Researcher: How does a binder grip a surface crowded with carboxylates, where exposed hydrocarbon is scarce and every polar contact competes with water? That is the problem at this site on a DinB family protein from Terrimonas ferruginea, and the starting point is a 94-residue minibinder.

Target: MHPFSLKAYLTLFEEIMIGRTGEYTWIIDRDPGQGILRSLQELSGKEASTPLRKDGISIASHAGHVNWALDFALTFLNGETPTGKWPDSWKTKDLDEEDWLKLLEQIEDRAEAFRDKVKEREDWSDVQLETGVLAFVPHMAYHLGAIRQLLKELREREV

Starting binder: DDELEEAMAEAAARFRSKGAGNKAAIKLVKQMFKIAKRSGHPRMQEIFVEIANYLKEEAGKIPDKEEQVAIARKMLRVFLKIHDYFQYYRDDDN

Predicted structure:
Amino acid sequence: MHPFSLKAYLTLFEEIMIGRTGEYTWIIDRDPGQGILRSLQELSGKEASTPLRKDGISIASHAGHVNWALDFALTFLNGETPTGKWPDSWKTKDLDEEDWLKLLEQIEDRAEAFRDKVKEREDWSDVQLETGVLAFVPHMAYHLGAIRQLLKELREREV
Amino acid sequence: DDELEEAMAEAAARFRSKGAGNKAAIKLVKQMFKIAKRSGHPRMQEIFVEIANYLKEEAGKIPDKEEQVAIARKMLRVFLKIHDYFQYYRDDDN
């Protein structure tokens, strides 16, 4: 038995990772209705890799971190101890088209795997695990907000 | 279905036949294929087949890998806008 509504959680997860799936949205603006993956898919590797912050942060930096966070969460859901380090999750940069597209493919595949693991899991007695799973959606919303602002800056520079 | 899979495979094969193969162009077609497969709107699958066939024909005419990627990316951007329309415009004027 799930300590929270599985259907409601998966609805929010789909919206934040992919985007609007119906008439209404819960987390994101109804227009453009784009979640993380959809927001990234229209970008070339060069656009995504453009440094837009003083510390060299780009949209690709956030995408790499999202991909790392999915892997971290999947490792935890598989009953293993994640070994990746948080600062390393931010090191993605200078992606050519092939590597950018590989990153997007990994994000999509890991999001699907995460959804499946949450859906099939029966034992939620570990509060730390439950907290991490529930926290994942608002954590992704944080990154989507950052990505949206960086997209606005990218578009302003291209004009 | 078998038509969607065939269109994907043929477009990918065409991009592979140009030297070392154009992995980026193939991945762009694969992204559109996955979107079409997940779509609840049957028109998205038909549009993907049309785009895949167009790319298959145009890849044979374009020797430059960067130009192949540019055309595939242009098609992906168009496909994403069409997909957004069907996802978000589901009122009475289907």
């Amino acid at each position: 038995m799930h300590p929270f509504s599985l259907k409601a959680y998966l609805t929010l997860f789909e919206e934040i990772m992919i985007g609007r799936t119906g008439e209404y949205t819960w987390i994101i603006d109804r227009d453009p209705g784009q979640g993380i993956l959809r927001s990234l898919q229209e970008l070339s590797g060069k656009e995504a890799s453009t440094p837009l912050r003083k510390d060299g942060i780009s949209i690709a930096s956030h995408a790499g971190h999202v991909n790392w966070a999915l892997d971290f969460a999947l490792t935890f859901l598989n009953g293993e101890t994640p070994t990746g380090k948080w600062p390393d999750s931010w090191k993605t940069k200078d992606l050519d088209e092939e590597d950018w597209l590989k990153l997007l493919e990994q994000i999509e595949d890991r999001a699907e795997a995460f959804r499946d693991k949450v859906k099939e899991r029966e034992d939620w007695s570990d509060v730390q695990l439950e907290t991490g799973v529930l926290a994942f959606v608002p954590h992704m919303a944080y990154h989507l907000g950052a990505i949206r602002q960086l997209l606005k800056e990218l578009r302003e520079r291209e004009v | 279905d078998d038509e969607l899979e065939e269109a994907m495979a043929e477009a990918a094969a065409r991009f592979r036949s140009k030297g070392a193969g154009n992995k980026a162009a193939i991945k762009l077609v694969k992204q559109m294929f996955k979107i079409a497969k997940r779509s609840g709107h049957p028109r998205m699958q038909e549009i993907f087949v049309e785009i895949a066939n167009y790319l298959k024909e145009e890849a044979g005419k374009i020797p430059d890998k960067e130009e192949q990627v540019a055309i595939a990316r242009k098609m992906l951007r168009v496909f994403l806008k069409i997909h957004d329309y069907f996802q978000y415009y589901r009122d009475d004027d289907n």

Modeller: The binder meets the site with its second and fourth helices. All the structures and binding changes here come from prediction, with nothing measured.

Researcher: The binder's R73 hydrogen-bonds to the target's backbone at Q41 and L43, rests against S44 and forms a salt bridge with E97. Could R73H cost the binder some grip?

Modeller: Yes, the predicted grip loosens. Histidine touches the target's L43 and S44 and bonds to the E42 backbone, but is probably too short and too weakly charged to replace arginine's links.

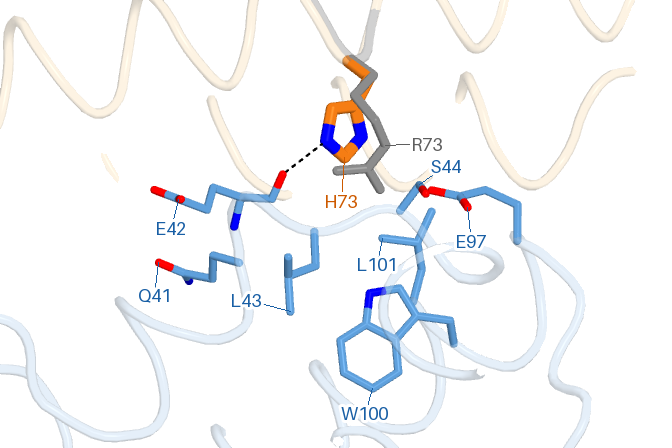
R73H near the target's Q41, L43 and E97, with the old side chain gray, the new one orange and target residues blue. These views use one predicted model apiece and draw its polar contacts as dashes; the discussion ignores those that don't recur across predictions.

Researcher: Assume R73K were introduced along with V69I, where the valine grazes the target's E97. Is binding predicted to drop?

Modeller: Yes, it is. I69 still only grazes E97. Lysine keeps the salt bridge and the L43 bond but loses Q41, suggesting that charge alone cannot replace arginine's branched hydrogen-bonding tip, though the two substitutions aren't separated.

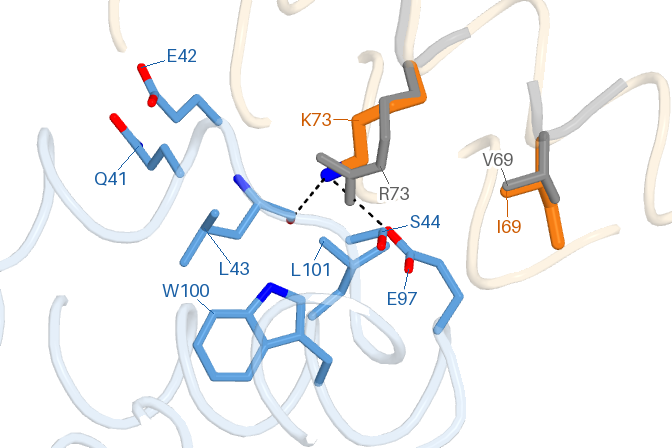
R73K and V69I beside the target's Q41, L43 and E97.

Researcher: With R73E at that same backbone-binding position, does the binder hold on as well?

Modeller: No, it is predicted to hold far less well, and no reliable bound arrangement emerges. Glutamate cannot donate those hydrogen bonds and would probably repel the target's E97. R73 stays.

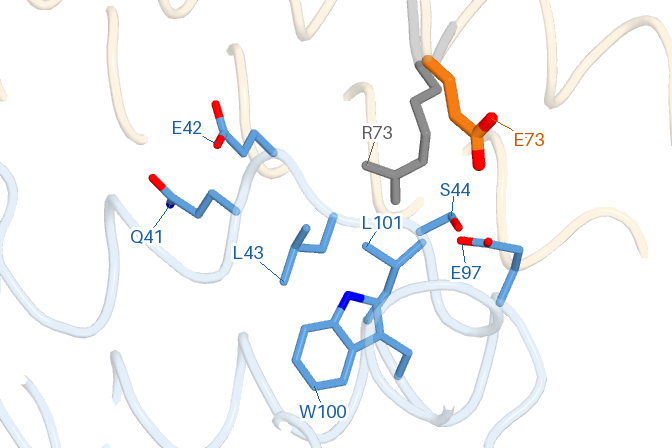
R73E laid onto the earlier design's pose, near the target's Q41, L43 and E97.

Researcher: The binder's K34 pairs with the target's E108 and D109. Could K34R weaken the grip?

Modeller: No, the modelled grip tightens, making this the best design so far. Arginine keeps those salt bridges, lies against E108 and also reaches E112. Its broad charged group probably suits clustered acids.

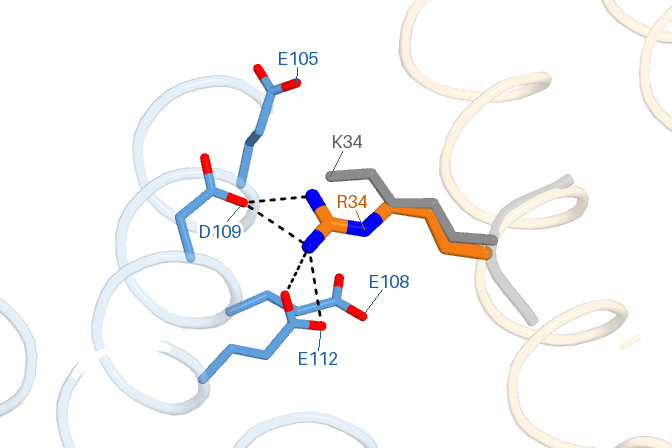
K34R among the target's E108, D109 and E112.

Researcher: The binder's K27 lies against the target's L101 and K102, and both it and K30 pair with E105. Suppose K27L and K30R go in. Does predicted binding drop?

Modeller: No, it rises, and both are carried forward. L27 covers the target's E98, L101 and K102 while R30 keeps the E105 bridge. The binder's Q31 also gains a hydrogen bond to the target's Q41. Leucine plausibly suits this patch of hydrocarbon, but neither substitution can take sole credit.

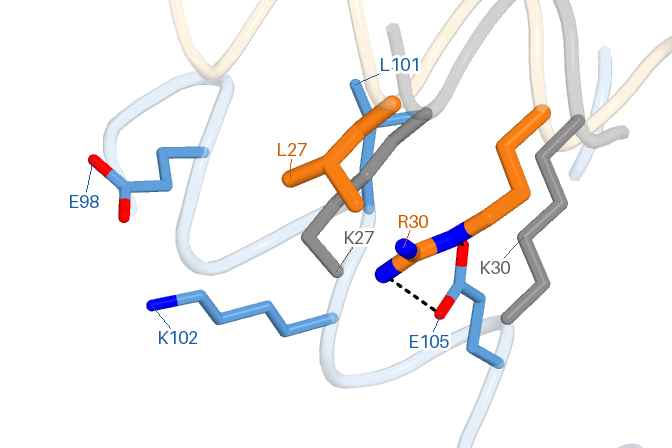
K27L and K30R by the target's E98, L101, K102 and E105.

Researcher: The binder's R34 now bridges the target's E105, E108 and D109, while its D84 bonds to the target's Q34 and R38. Does an R34Y, D84L variant hold on as well?

Modeller: No, predicted binding falls sharply. Tyrosine only skims the target's E105 and E108, and leucine its R20, P32 and G33. Removing salt bridges from both helices is the likely cause.

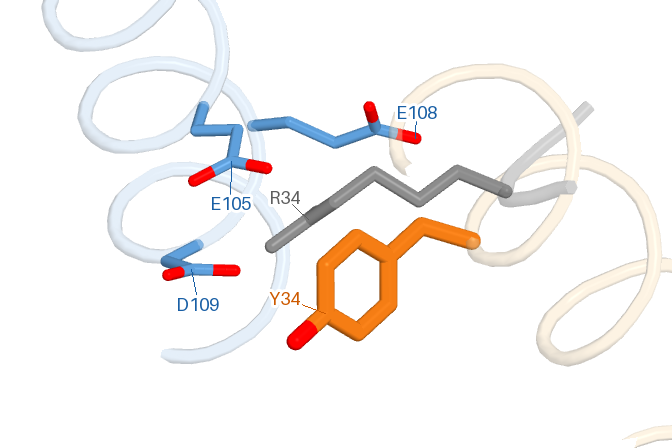
R34Y opposite the target's E105, E108 and D109.

Researcher: Could Q31M and I47A loosen the grip? The binder's Q31 has that bond to Q41, and its I47 makes no lasting contact.

Modeller: No, the predicted grip stays about the same, so neither is kept. Methionine nestles against the target's Q41 and L104, perhaps trading a hydrogen bond for comparable packing. A47 remains out of contact.

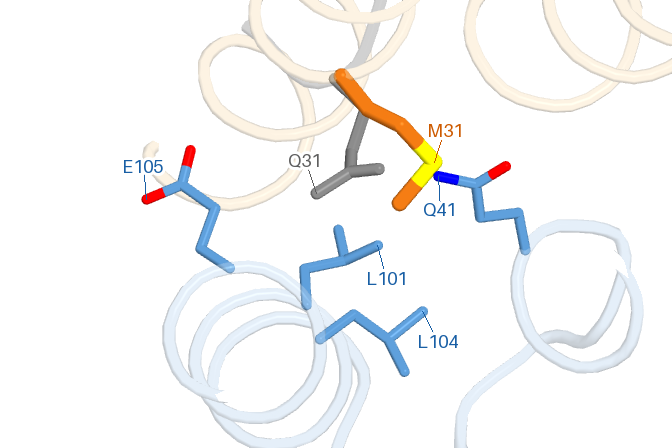
Q31M near the target's Q41 and L104.

Researcher: Assume A20G and G21N, in a binder loop where neither residue steadily touches the target. Is binding predicted to drop?

Modeller: No, it is predicted to rise, and this becomes the best design so far. The new residues make no lasting contact either, so contacts don't explain it. The loop may accommodate the start of the second helix differently.

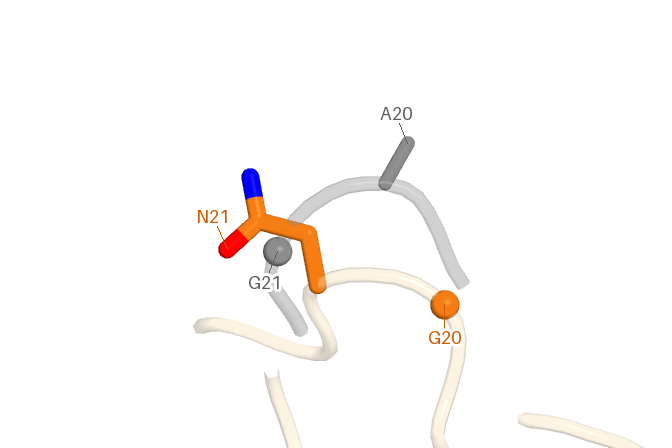
A20G and G21N, with no target residue close enough to be drawn.

Researcher: The binder's L28 sits against the target's L101. Does L28F hold on as well?

Modeller: No, less well in the prediction, so leucine stays. The ring touches the target's L101 and E97, but the binder's R73 loses its backbone hydrogen bonds. The ring may disturb that neighbour without offering enough in return.

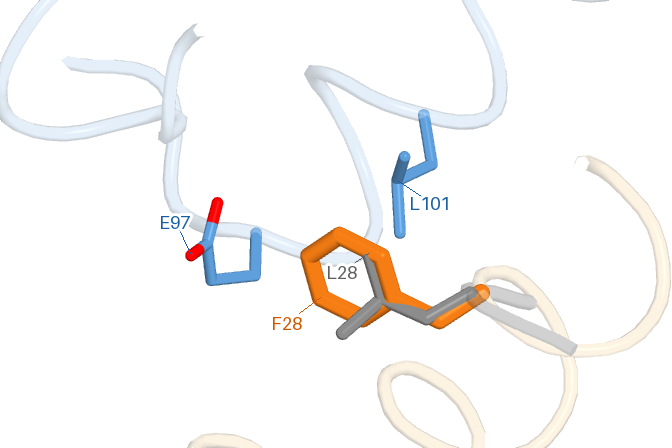
L28F beside the target's E97 and L101.

Researcher: Could Q31M, replacing the Q41 bond again, cost grip when paired with L4I, at a binder position off the interface?

Modeller: No, the computed grip is roughly unchanged, and neither is adopted. M31 again meets the target's Q41 and L104, suggesting the same even trade, and I4 stays clear.

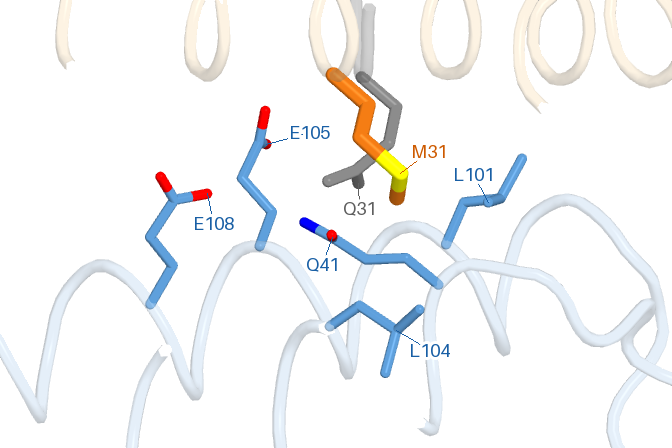
Q31M with the target's Q41, L101 and L104.

Researcher: Take R73I with L80Y. The arginine links the target's backbone and E97, and the leucine lies against the target's R38, Q41 and E42. Does predicted binding drop?

Modeller: Yes, steeply. Tyrosine hydrogen-bonds to Q41 but gives up E42, and isoleucine touches only S44. Losing arginine's polar links probably matters, as in earlier trials, though tyrosine's share is unknown.

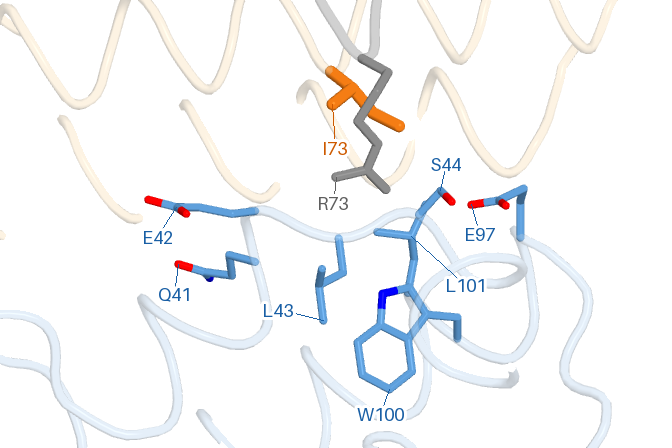
R73I near the target's Q41, L43, S44 and E97.

Researcher: What about L28Y with V69I, where the leucine contacts the target's L101 and the valine brushes E97? Does that hold as well?

Modeller: Yes, about as well in the model, though it isn't kept. I69 still brushes E97. The binder's R73 loses its backbone bonds, as with phenylalanine, but tyrosine keeps the L101 contact and hydrogen-bonds to E97, which may compensate.

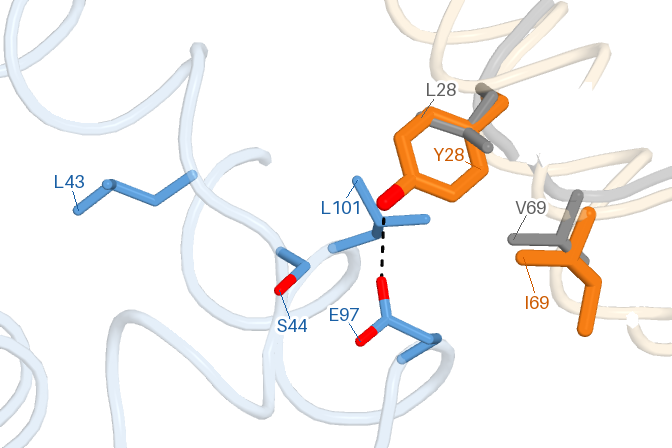
L28Y and V69I near the target's E97 and L101.

Researcher: Could Q31M with H83Q cost grip? The binder's Q31 still bonds to Q41, while its H83 has no persistent contact in the best design so far.

Modeller: No, the predicted grip stays about level, and neither is retained. Methionine settles against the target's Q41 and L104, and Q83 just brushes the target's R38. Both positions seem tolerant.

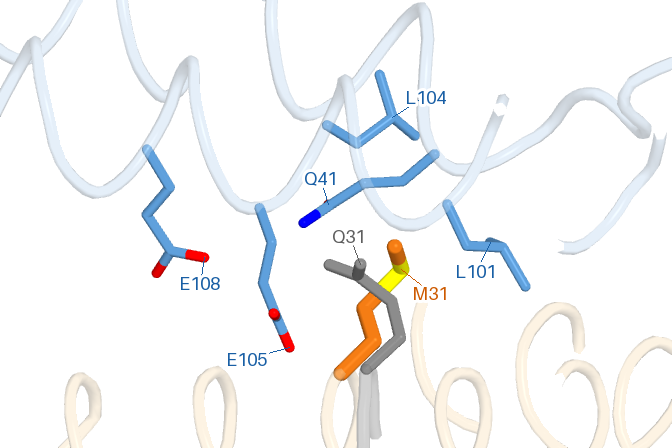
Q31M beside the target's Q41 and L104.

Researcher: Assume Y88E and Y89R. The binder's Y88 leans on the target's R20, and Y89 has no regular partner. Is binding predicted to drop?

Modeller: No, it stays about level, so the tyrosines remain. E88 forms a salt bridge with R20, apparently a fair exchange for the ring's contact, while R89 finds no partner.

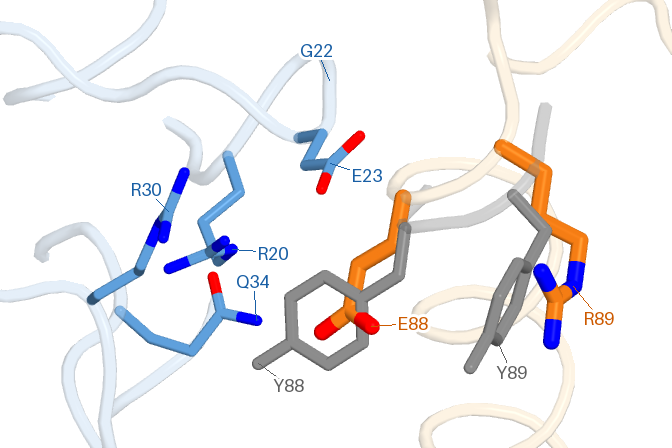
Y88E and Y89R near the target's R20.

Researcher: The binder's own R38 bridges the target's E14, E108 and E112 and touches I18, close to the like-charged R115. Does R38Y hold as well when combined with L28D, at the L101 contact?

Modeller: No, predicted binding is far poorer, with no trustworthy complex to inspect. Putting an acid against leucine and removing a positive charge from among acids could each be responsible.

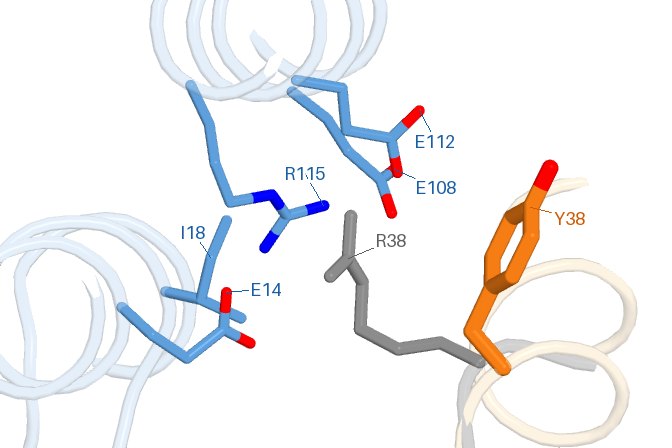
R38Y laid onto the earlier design's pose, near the target's E14, I18, E108 and E112.

Researcher: The binder's R30 pairs with the target's E105, and its R34 with E105, E108 and D109. Could R30K and R34K cost grip?

Modeller: Yes, the modelled grip loosens. K30 keeps E105, but K34 retains only D109, and the binder's L27 and Q31 also lose contacts. This fits the earlier gain from arginine at 34, though position 30 may contribute.

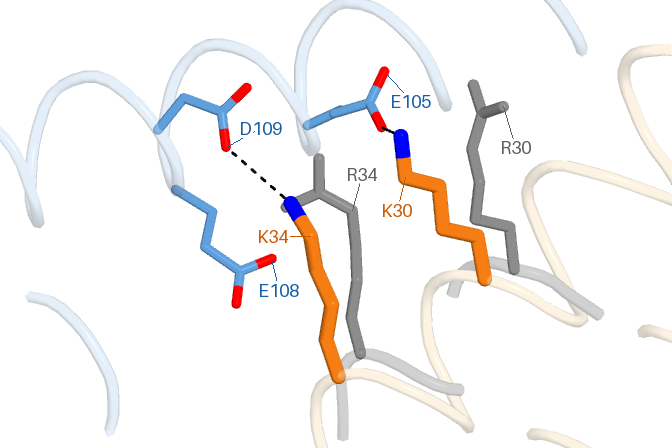
R30K and R34K opposite the target's E105, E108 and D109.

Researcher: Suppose L27N and R38K go into the binder. The leucine covers the target's E98, L101 and K102, and the arginine spans E14, I18, E108 and E112. Does predicted binding drop?

Modeller: Yes. Asparagine touches only L101, and lysine keeps E108 and E112 but loses E14 and I18. Both seem to cover less of the target, so the blame can't be divided.

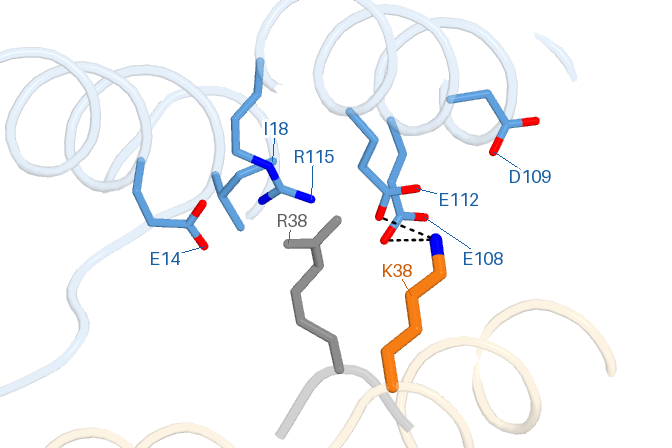
R38K among the target's E14, I18, E108 and E112.

Researcher: Which design comes out best overall?

Modeller: The one carrying A20G, G21N, K27L, K30R and K34R. It is predicted to bind far better than the start, with a confidently modelled interface.

Final binder: DDELEEAMAEAAARFRSKGGNNKAAILLVRQMFRIAKRSGHPRMQEIFVEIANYLKEEAGKIPDKEEQVAIARKMLRVFLKIHDYFQYYRDDDN

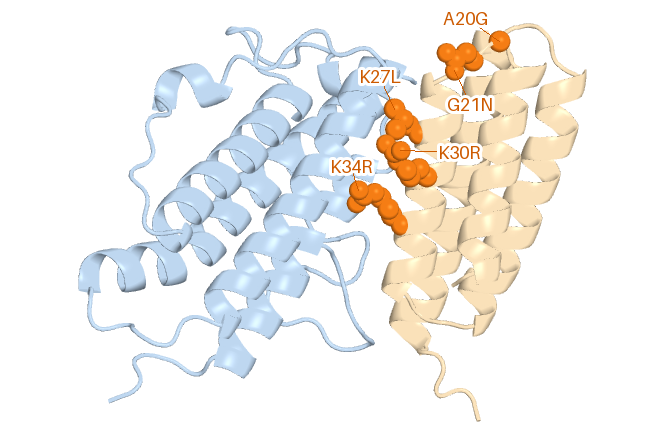
The final complex, with the target pale blue, the binder pale orange and side chains that differ from the start as orange spheres.

Researcher: So what does this target want from a binder?

Modeller: The predictions favor arginines that reach several partners at once. The clearest cases are binder position 73, linking the target's backbone to E97, and 34, facing E105, E108 and D109. Arginines at 30 and 38 also meet acids, though they only change in paired trials. Leucines at 27 and 28 suit the patch around the target's L101, and the glycine and asparagine pair at 20 and 21 helps for unclear reasons.

The binder's R77 pairs with the target's E47, its L80 lies against Q41 and E42, and its D84 pairs with the target's R38, but none is varied alone. Binder positions 31, 83 and 88 appear more forgiving. The predictions argue against swapping the arginines at 34, 38 and 73 for lysine or uncharged residues, against phenylalanine at 28, and against an acid at 73 or, less certainly, at 28.